Researcher: The target is a bacterial protein annotated as a histidine kinase. The site combines strand segments and loops with neighbouring helices.

Target sequence: MRRALSVLMMTVGYRSIAFPRPEEFLEKYDPGQPGCLVLDVRMPEMSGLEVQQHLNRMGAMIPIILVTGHGDIPMAVQAMKDGAFDFLQKPFRDQDLLDRINGALKLDAKNRASVEKHAELKQRAESLTPREREVMSRVVDGQANKVIAIDLGLSERTVEIHRANVMDKMGARSIAHLVRMHLTLHGE

Starting minibinder, 65 residues: MSEDYPPPKQKDPNAKFRVEIPSDDPELKGAEYIAYDPEEDKIYIYFRDPETGKFTRKPLSELLQ

Predicted starting complex, target first:
């Protein structure tokens, strides 16, 4: 709800604000540190677009909010195409910046949770035997046990055993849950 | 008497997130906090006096203009 976000902004202070020089920020960037980045497009030695380009080459996922001056809209549009979270044109209302910061922090938290979830699922998938991987891929494709058994040259009983092991090792509560885990693993 | 403008308390004391605002502006050096003041409807940057522990503050809009 939009009002819930506004109430959150009114009651939250931001911890650990830093105003480093742009080059120093890039040298000390910690991808493990939750947060967001507010970049002025025009800075004396390194532009906000150059900072963004550096972060993109590093594979950084930190959400970026650009602050633009007059006549900088084409640069802001290019930054959005390159993955910036949002932009603000000067002069801006403080509430508009707060809304974007809160949105960016929510996106950062979502991205970090997604990366952790993917890593956890990858570890579980790596614990499967080659046979269990073959069974899992066919189960998520909707194949019946008889079809899987024929395709793999196994008895239906053996397919049932492998299927149970897949569900247990993956921690799946249902076939629907297993399908969602599979989609997460393959960038869906 | 010098006024003390402590930043608002963090909603979650265990939250460890940062808002990074890279800048060459020497007036931002030593800034410790950014926070919204709902009574003034403004974002402020907070600076701590190391001798007294009290805070001064400046509107963020004045620093980013």
């Amino acid at each position: 709800m939009r009002r819930a976000l506004s109430v959150l902004m009114m009651t939250v202070g931001y911890r650990s604000i830093a105003f480093p020089r742009p080059e120093e920020f890039l040298e000390k960037y910690d991808p493990g540190q939750p947060g967001c980045l507010v970049l002025d497009v025009r800075m004396p030695e390194m532009s906000g677009l150059e900072v963004q380009q550096h972060l993109n080459r590093m594979g950084a996922m930190i959400p970026i909010i650009l602050v633009t001056g007059h006549g900088d809209i084409p640069m802001a549009v290019q930054a959005m195409k390159d993955g910036a979270f949002d932009f603000l044109q000067k002069p801006f209302r403080d509430q508009d910046l707060l809304d974007r910061i809160n949105g960016a922090l929510k996106l950062d938290a979502k991205n970090r949770a997604s990366v952790e979830k993917h890593a956890e699922l990858k570890q579980r998938a790596e614990s499967l035997t080659p046979r269990e991987r073959e069974v899992m891929s066919r189960v998520v494709d909707g194949q019946a046990n008889k079809v899987i058994a024929i395709d793999l040259g196994l008895s239906e009983r053996t397919v049932e055993i492998h299927r149970a092991n897949v569900m247990d090792k993956m921690g799946a509560r249902s076939i629907a849950h297993l399908v969602r885990m599979h989609l997460t693993l393959h960038g869906e | 008497m010098s006024e003390d403008y402590p930043p608002p308390k963090q909603k979650d004391p265990n939250a460890k997130f940062r808002v990074e605002i890279p800048s060459d502006d020497p007036e931002l050096k030593g800034a410790e906090y950014i926070a919204y003041d709902p009574e003034e409807d403004k974002i402020y940057i907070y600076f701590r006096d190391p001798e007294t522990g009290k805070f001064t503050r400046k509107p963020l809009s004045e620093l980013l203009q």

Modeller: Every structure and binding verdict here comes from computation, with no experiment behind it. At the start, binder residues 18 to 23 run as a strand alongside target C36 and V38, pairing backbone to backbone. Each candidate is compared with the incumbent, the best design so far.

Researcher: Take L64R, in the binder's tail. The leucine rests against target F92, and its backbone hydrogen-bonds to target K90.

Modeller: It is predicted to bind worse, so the starting design stays. The candidate has no reliable placement on the target. A charged side chain is plausibly a poor substitute for leucine beside an aromatic ring.

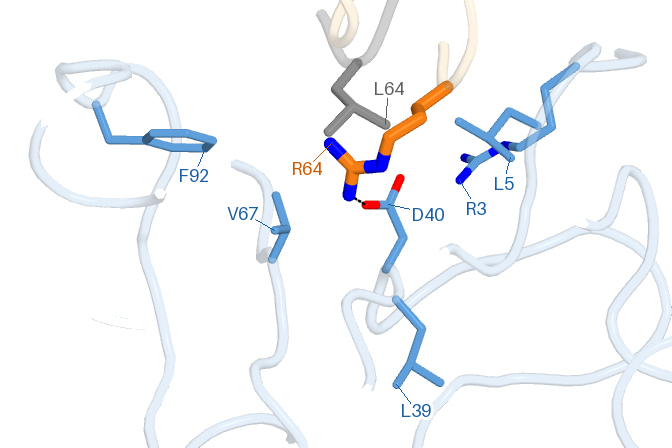
L64R near target L39, D40 and F92, with the old side chain gray, the new one orange and target residues blue. In every panel, a dashed line is a polar contact in that particular model; the text counts only contacts that most of the models share.

Researcher: What about E20R+L60M? Binder E20 pairs with the backbone of target C36 and V38 and lies against target F25 and L37. Binder L60 only grazes target L97.

Modeller: Predicted affinity is lower, and the pair is dropped. Again the binding geometry is uncertain. Arginine may suit that hydrophobic patch poorly, but the methionine could also be responsible.

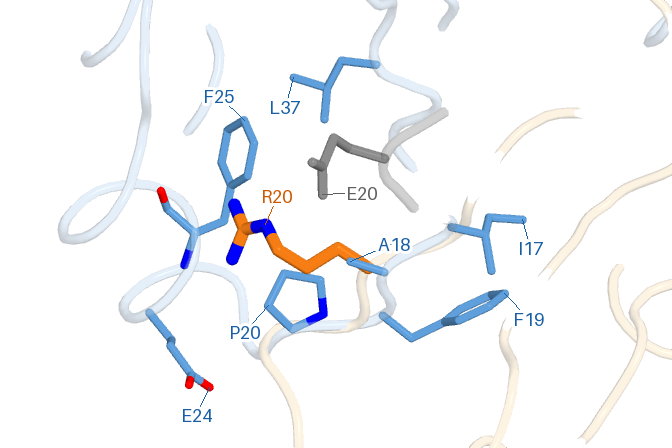
E20R laid onto the earlier design's pose, near target F19, F25 and L37.

Researcher: And E20Y alone, replacing that same glutamate beside target F25 and L37?

Modeller: This one is predicted to bind better and becomes the incumbent. The tyrosine keeps the backbone pairing and both contacts, and also reaches target A18 and I62. Its ring probably covers the nonpolar surface more fully, without the cost of burying a charge.

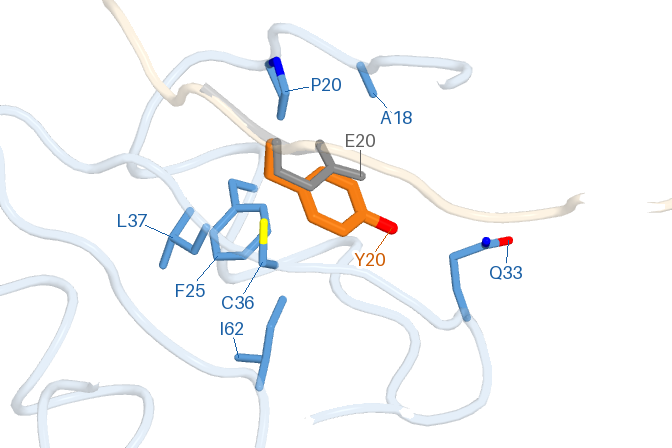
E20Y among target A18, F25, L37 and I62.

Researcher: How does K16V fare? This binder loop lysine makes a backbone hydrogen bond to target Q33.

Modeller: Predicted affinity is about the same, so K16 stays. Valine loses the bond and merely brushes target R15, Q33 and P34. Elsewhere, binder Q10 meets target G13 and binder F17 meets target V12, which may compensate.

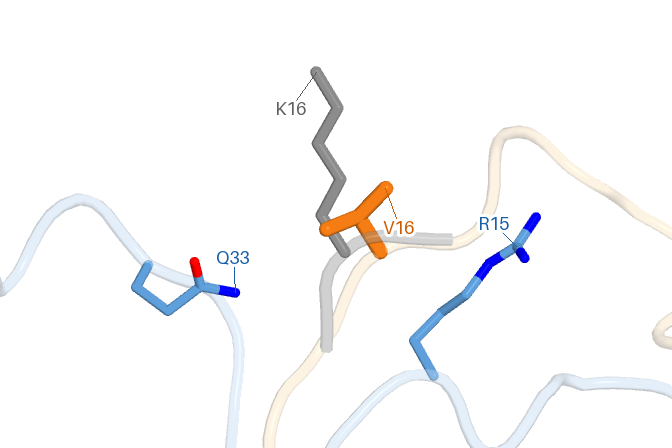
K16V beside target R15 and Q33.

Researcher: Consider I34V, in the binder's second strand. The isoleucine touches target I17 and pairs with the backbone of target R15.

Modeller: There is no real change in predicted binding, and I34 is retained. Valine touches target I17 and F19 and pairs with target Y14 instead. Binder S61 gains a hydrogen bond to target D94, while binder Y20 loses target A18 and L37. The gains and losses seem to cancel.

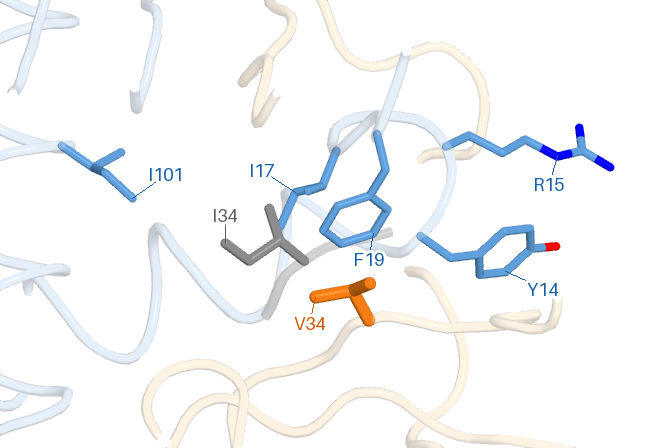
I34V near target Y14, R15, I17 and F19.

Researcher: What of K9R+P22V? Binder K9 hardly reaches target Y14, while binder P22 sits in the first strand against target P22, F25, L37 and L39.

Modeller: The candidate is predicted to bind better, and both replacements go forward. The pose shifts. R9 has no lasting contact, but V22 keeps the proline's neighbours, adds target M43 and pairs with the backbone of target V38 and D40. Binder V19 now pairs with target R15 and I17 rather than S16. Valine supplies the backbone NH that proline lacks, so better strand pairing is a likely cause, though this replacement is never tried alone.

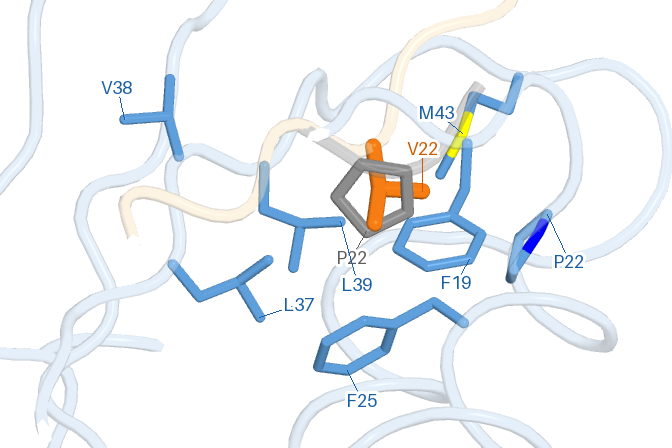
P22V among target F25, L37, V38, L39 and M43.

Researcher: Now A15G+F17E, in the loop before that strand. Binder A15 skims target G13 and R15, and binder F17 leans on target P34 and L105.

Modeller: Predicted affinity is higher, making this the incumbent. Both new residues touch the target only lightly. Further back, however, binder R9 and K11 pair with the backbone of target G13, and binder K11 meets target V12. The altered loop may settle more easily along the target, but neither replacement can be credited individually.

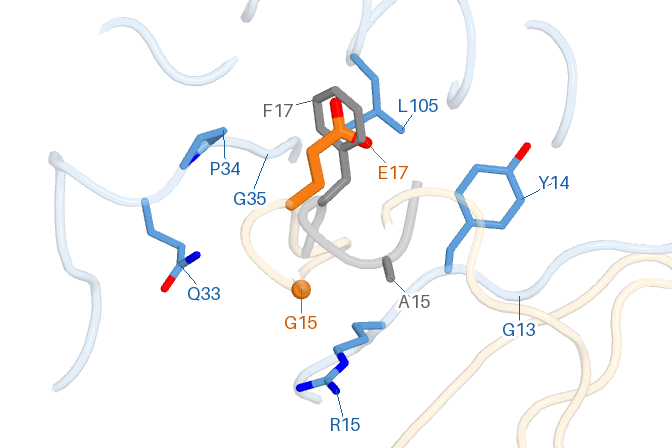
A15G+F17E near target G13, R15, P34 and L105.

Researcher: How about E17Q+Y20I+V22N+L28A? Binder E17 has only glancing contacts, and binder L28 touches target A18. Binder Y20 now spans target I17, F19, F25, Y29, Q33, L37 and I62, while binder V22 lies against target F25, L37, L39 and their neighbours.

Modeller: The set is predicted to bind worse and is discarded. Q17 rests on target P34 and L105, but I20 covers only target F19, F25 and L37. N22 hydrogen-bonds to the backbone of target F19 and P20, yet loses target F25, L37 and the pairing with D40. A28 scarcely reaches target A18. Reduced hydrophobic coverage is a reasonable explanation for the combined result.

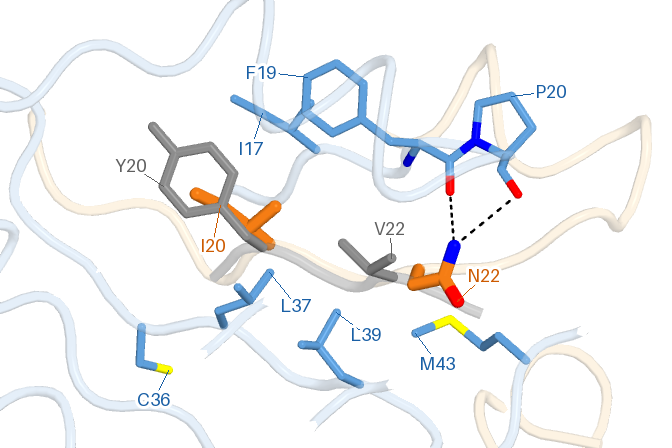
Y20I+V22N near target I17, F19, P20, L37 and L39.

Researcher: And I21T+E40R? Binder I21 pairs with the backbone of target I17 and F19 and touches target A18. Binder E40 makes no persistent contact.

Modeller: Predicted affinity is lower, so neither is kept. T21 preserves those contacts and R40 stays off the interface. Binder L28 loses target A18 and binder V22 loses target F19, but other contacts appear, leaving no clear explanation.

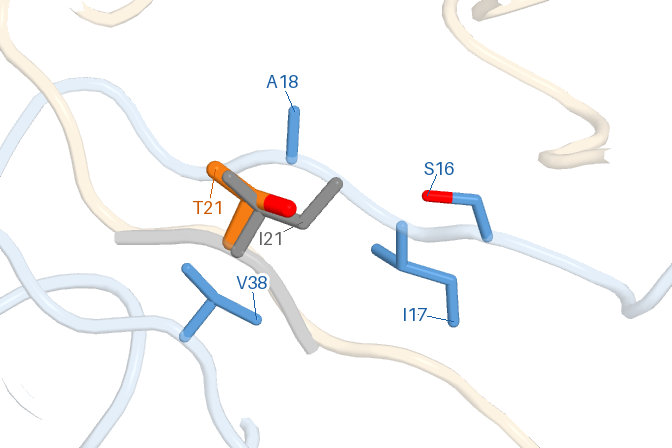
I21T beside target S16, I17, A18 and V38.

Researcher: Take D4E+P8F+Q10E+I45V. Binder P8 touches target G13, and binder Q10 grazes target G13 and R15. Binder D4 and I45 have no regular partner in the incumbent.

Modeller: Together they are predicted to bind better, and all are carried forward. F8 spreads over target T11, V12 and G13, and E10 forms a salt bridge with target R15. Binder R9 adds backbone pairing with target T11, binder K11 reaches target L105, and binder Y33 meets target Y14. E4 and V45 remain out of contact. A more closely anchored N-terminal loop probably accounts for the gain.

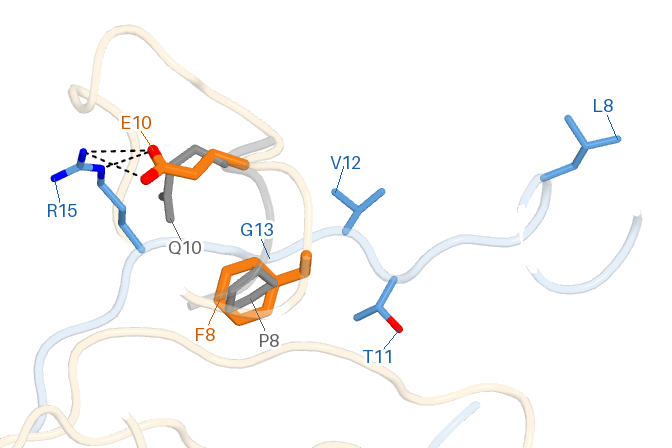
P8F+Q10E along target T11, V12, G13 and R15.

Researcher: What happens with K16R+E17Y+Y20P+E32L? Binder K16 bonds to target Q33, and binder E17 now rests on target P34 and L105. Binder Y20 covers the hydrophobic patch while pairing with target C36 and V38, and binder E32 pairs with the backbone of target S16.

Modeller: Predicted affinity is far lower, and the incumbent stands. No dependable complex emerges. Proline at binder position 20 is the leading suspect, since it removes both the aromatic ring and a backbone hydrogen-bond donor in mid-strand. The other replacements may contribute.

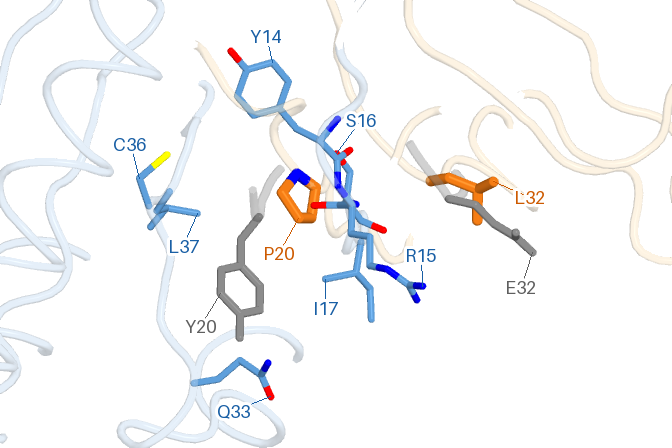
Y20P+E32L laid onto the earlier design's pose, near target S16, I17, C36 and L37.

Researcher: Consider E10P+G15A. Binder E10 holds the salt bridge to target R15, and binder G15 lightly brushes target R15 and Q33.

Modeller: That pair is predicted to bind worse and is set aside. P10 only skims target G13 and R15, and A15 has no lasting contact. Beyond the salt bridge, binder R9 loses its pairing with target T11 and G13, and binder K11 loses target L105. Both replacements restrict the backbone, which may keep the loop from following the target.

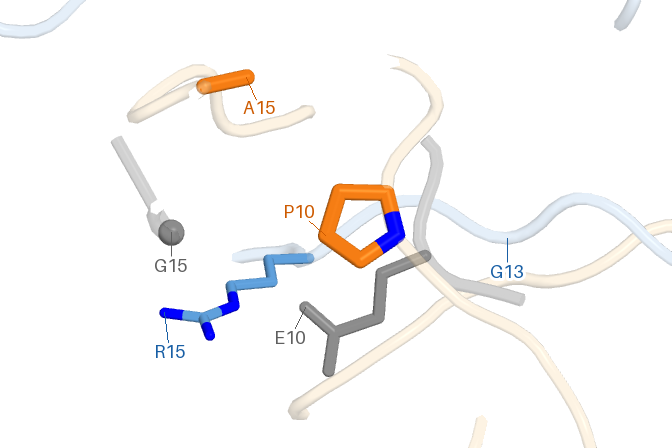
E10P+G15A near target G13 and R15.

Researcher: And E10V alone, at that same salt bridge with target R15?

Modeller: Predicted affinity is essentially unchanged, and E10 remains. Valine lies against target R15, while binder F8 loses target V12 and binder D24 gains target M43. The salt bridge therefore looks dispensable, which points to loop shape as the problem in the previous candidate.

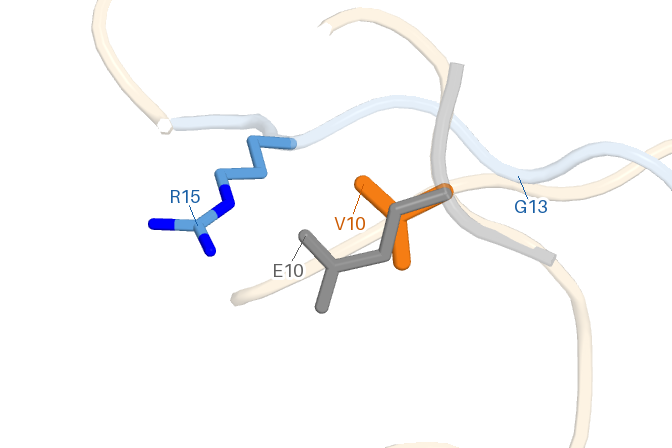
E10V beside target G13 and R15.

Researcher: What about K11L? This binder lysine touches target V12, Y14 and L105 and pairs with the backbone of target G13.

Modeller: Leucine is predicted to bind worse, so lysine stays. L11 keeps target V12, Y14 and the pairing, but misses target L105. Binder E17 also loses target L105, and binder Y33 loses target Y14. Lysine's long aliphatic stem may span a gap that the shorter, branched leucine cannot.

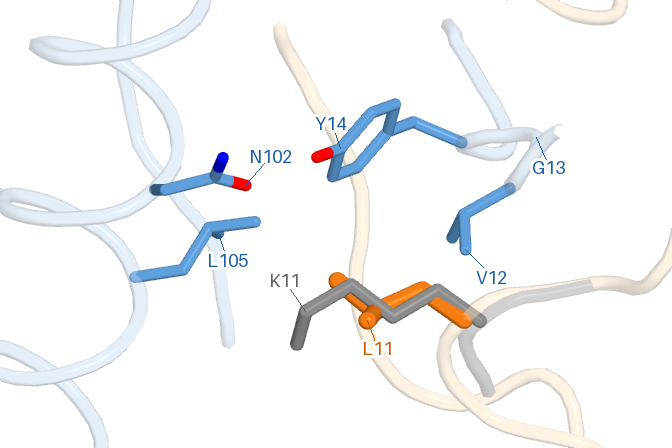
K11L near target V12, G13, Y14 and L105.

Researcher: How does F8E+D41E do? Binder F8 covers target T11, V12 and G13, and binder D41 just reaches target D94 and Q95.

Modeller: Its predicted affinity is lower, and it is not adopted. E8 only grazes target M10 and T11, while E41 stays marginal beside target D94. Binder R9 loses its pairing with target T11, and binder K11 loses target V12. The phenyl ring probably helps hold the loop down, although D41E could share the blame.

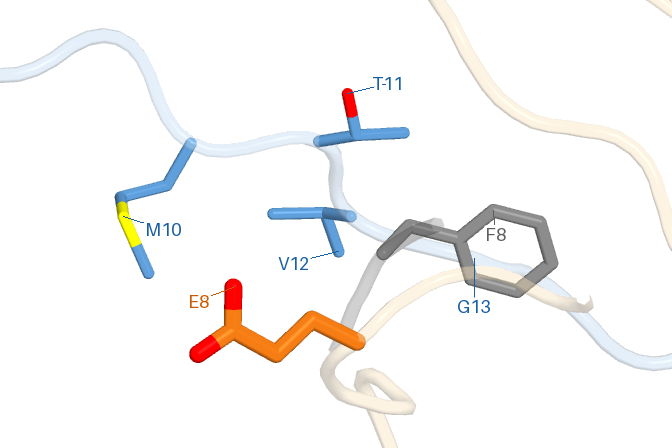
F8E near target M10, T11, V12 and G13.

Researcher: And R18N+V19S+A31S+D37N? Binder R18 pairs with target P34 and C36, touching target Q33 and the like-charged R15. Binder V19 pairs with target R15 and I17 and nestles against target Y14, C36 and I101. Binder A31 skims target S16 to A18, and binder D37 has no regular partner.

Modeller: This candidate is predicted to bind far worse and is dropped, with no trustworthy placement on the target. Serine gives up valine's hydrophobic fit, and both serine and asparagine are less inclined to form strands. A weakened central strand is a plausible cause, though the individual effects are unresolved.

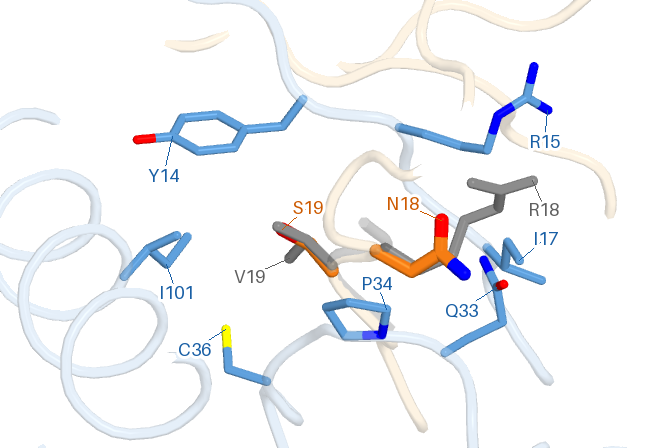
R18N+V19S near target Y14, R15, P34, C36 and I101.

Researcher: Which design comes out best overall?

Modeller: The one carrying D4E+P8F+K9R+Q10E+A15G+F17E+E20Y+P22V+I45V. It is predicted to bind far better than the start, with a confidently modelled interface.

Final sequence: MSEEYPPFREKDPNGKERVYIVSDDPELKGAEYIAYDPEEDKIYVYFRDPETGKFTRKPLSELLQ

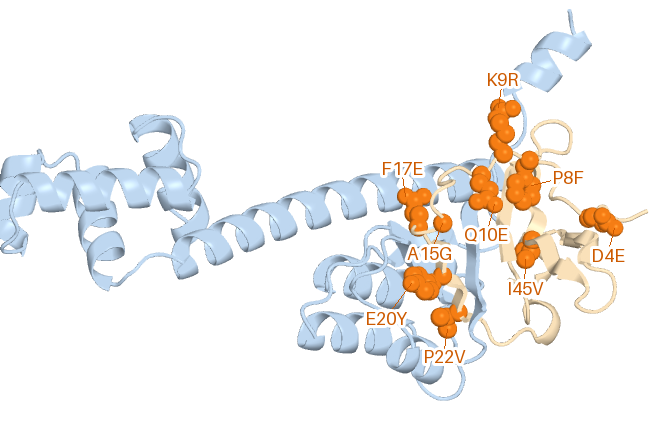
The whole final complex, with the target pale blue, the binder pale orange and side chains that differ from the start as orange spheres.

Researcher: So what does this target want from a binder?

Modeller: The predictions favor a strand at binder positions 18 to 23 that pairs with target R15 to F19 on one side and target P34 to D40 on the other. Its favored side chains are hydrophobic: valine at 19, valine at 22, and tyrosine at 20 over target F25, L37 and I62. The tyrosine is the only gain traced to a single replacement.

They also favor a binder loop following target T11 to G13, with an aromatic residue at 8, lysine's reach at 11 and probably glycine at 15. Binder position 10 accepts glutamate or valine, and valine is tolerated at 16 and 34. On the flank, binder Y36 and I43 lie against target L98, and binder position 64 does better as leucine than arginine.

The predictions argue against proline at binder positions 10, 20 and 22, charge at 8 and 20, and small polar side chains at 19 and 22, though most of that evidence comes from combined replacements.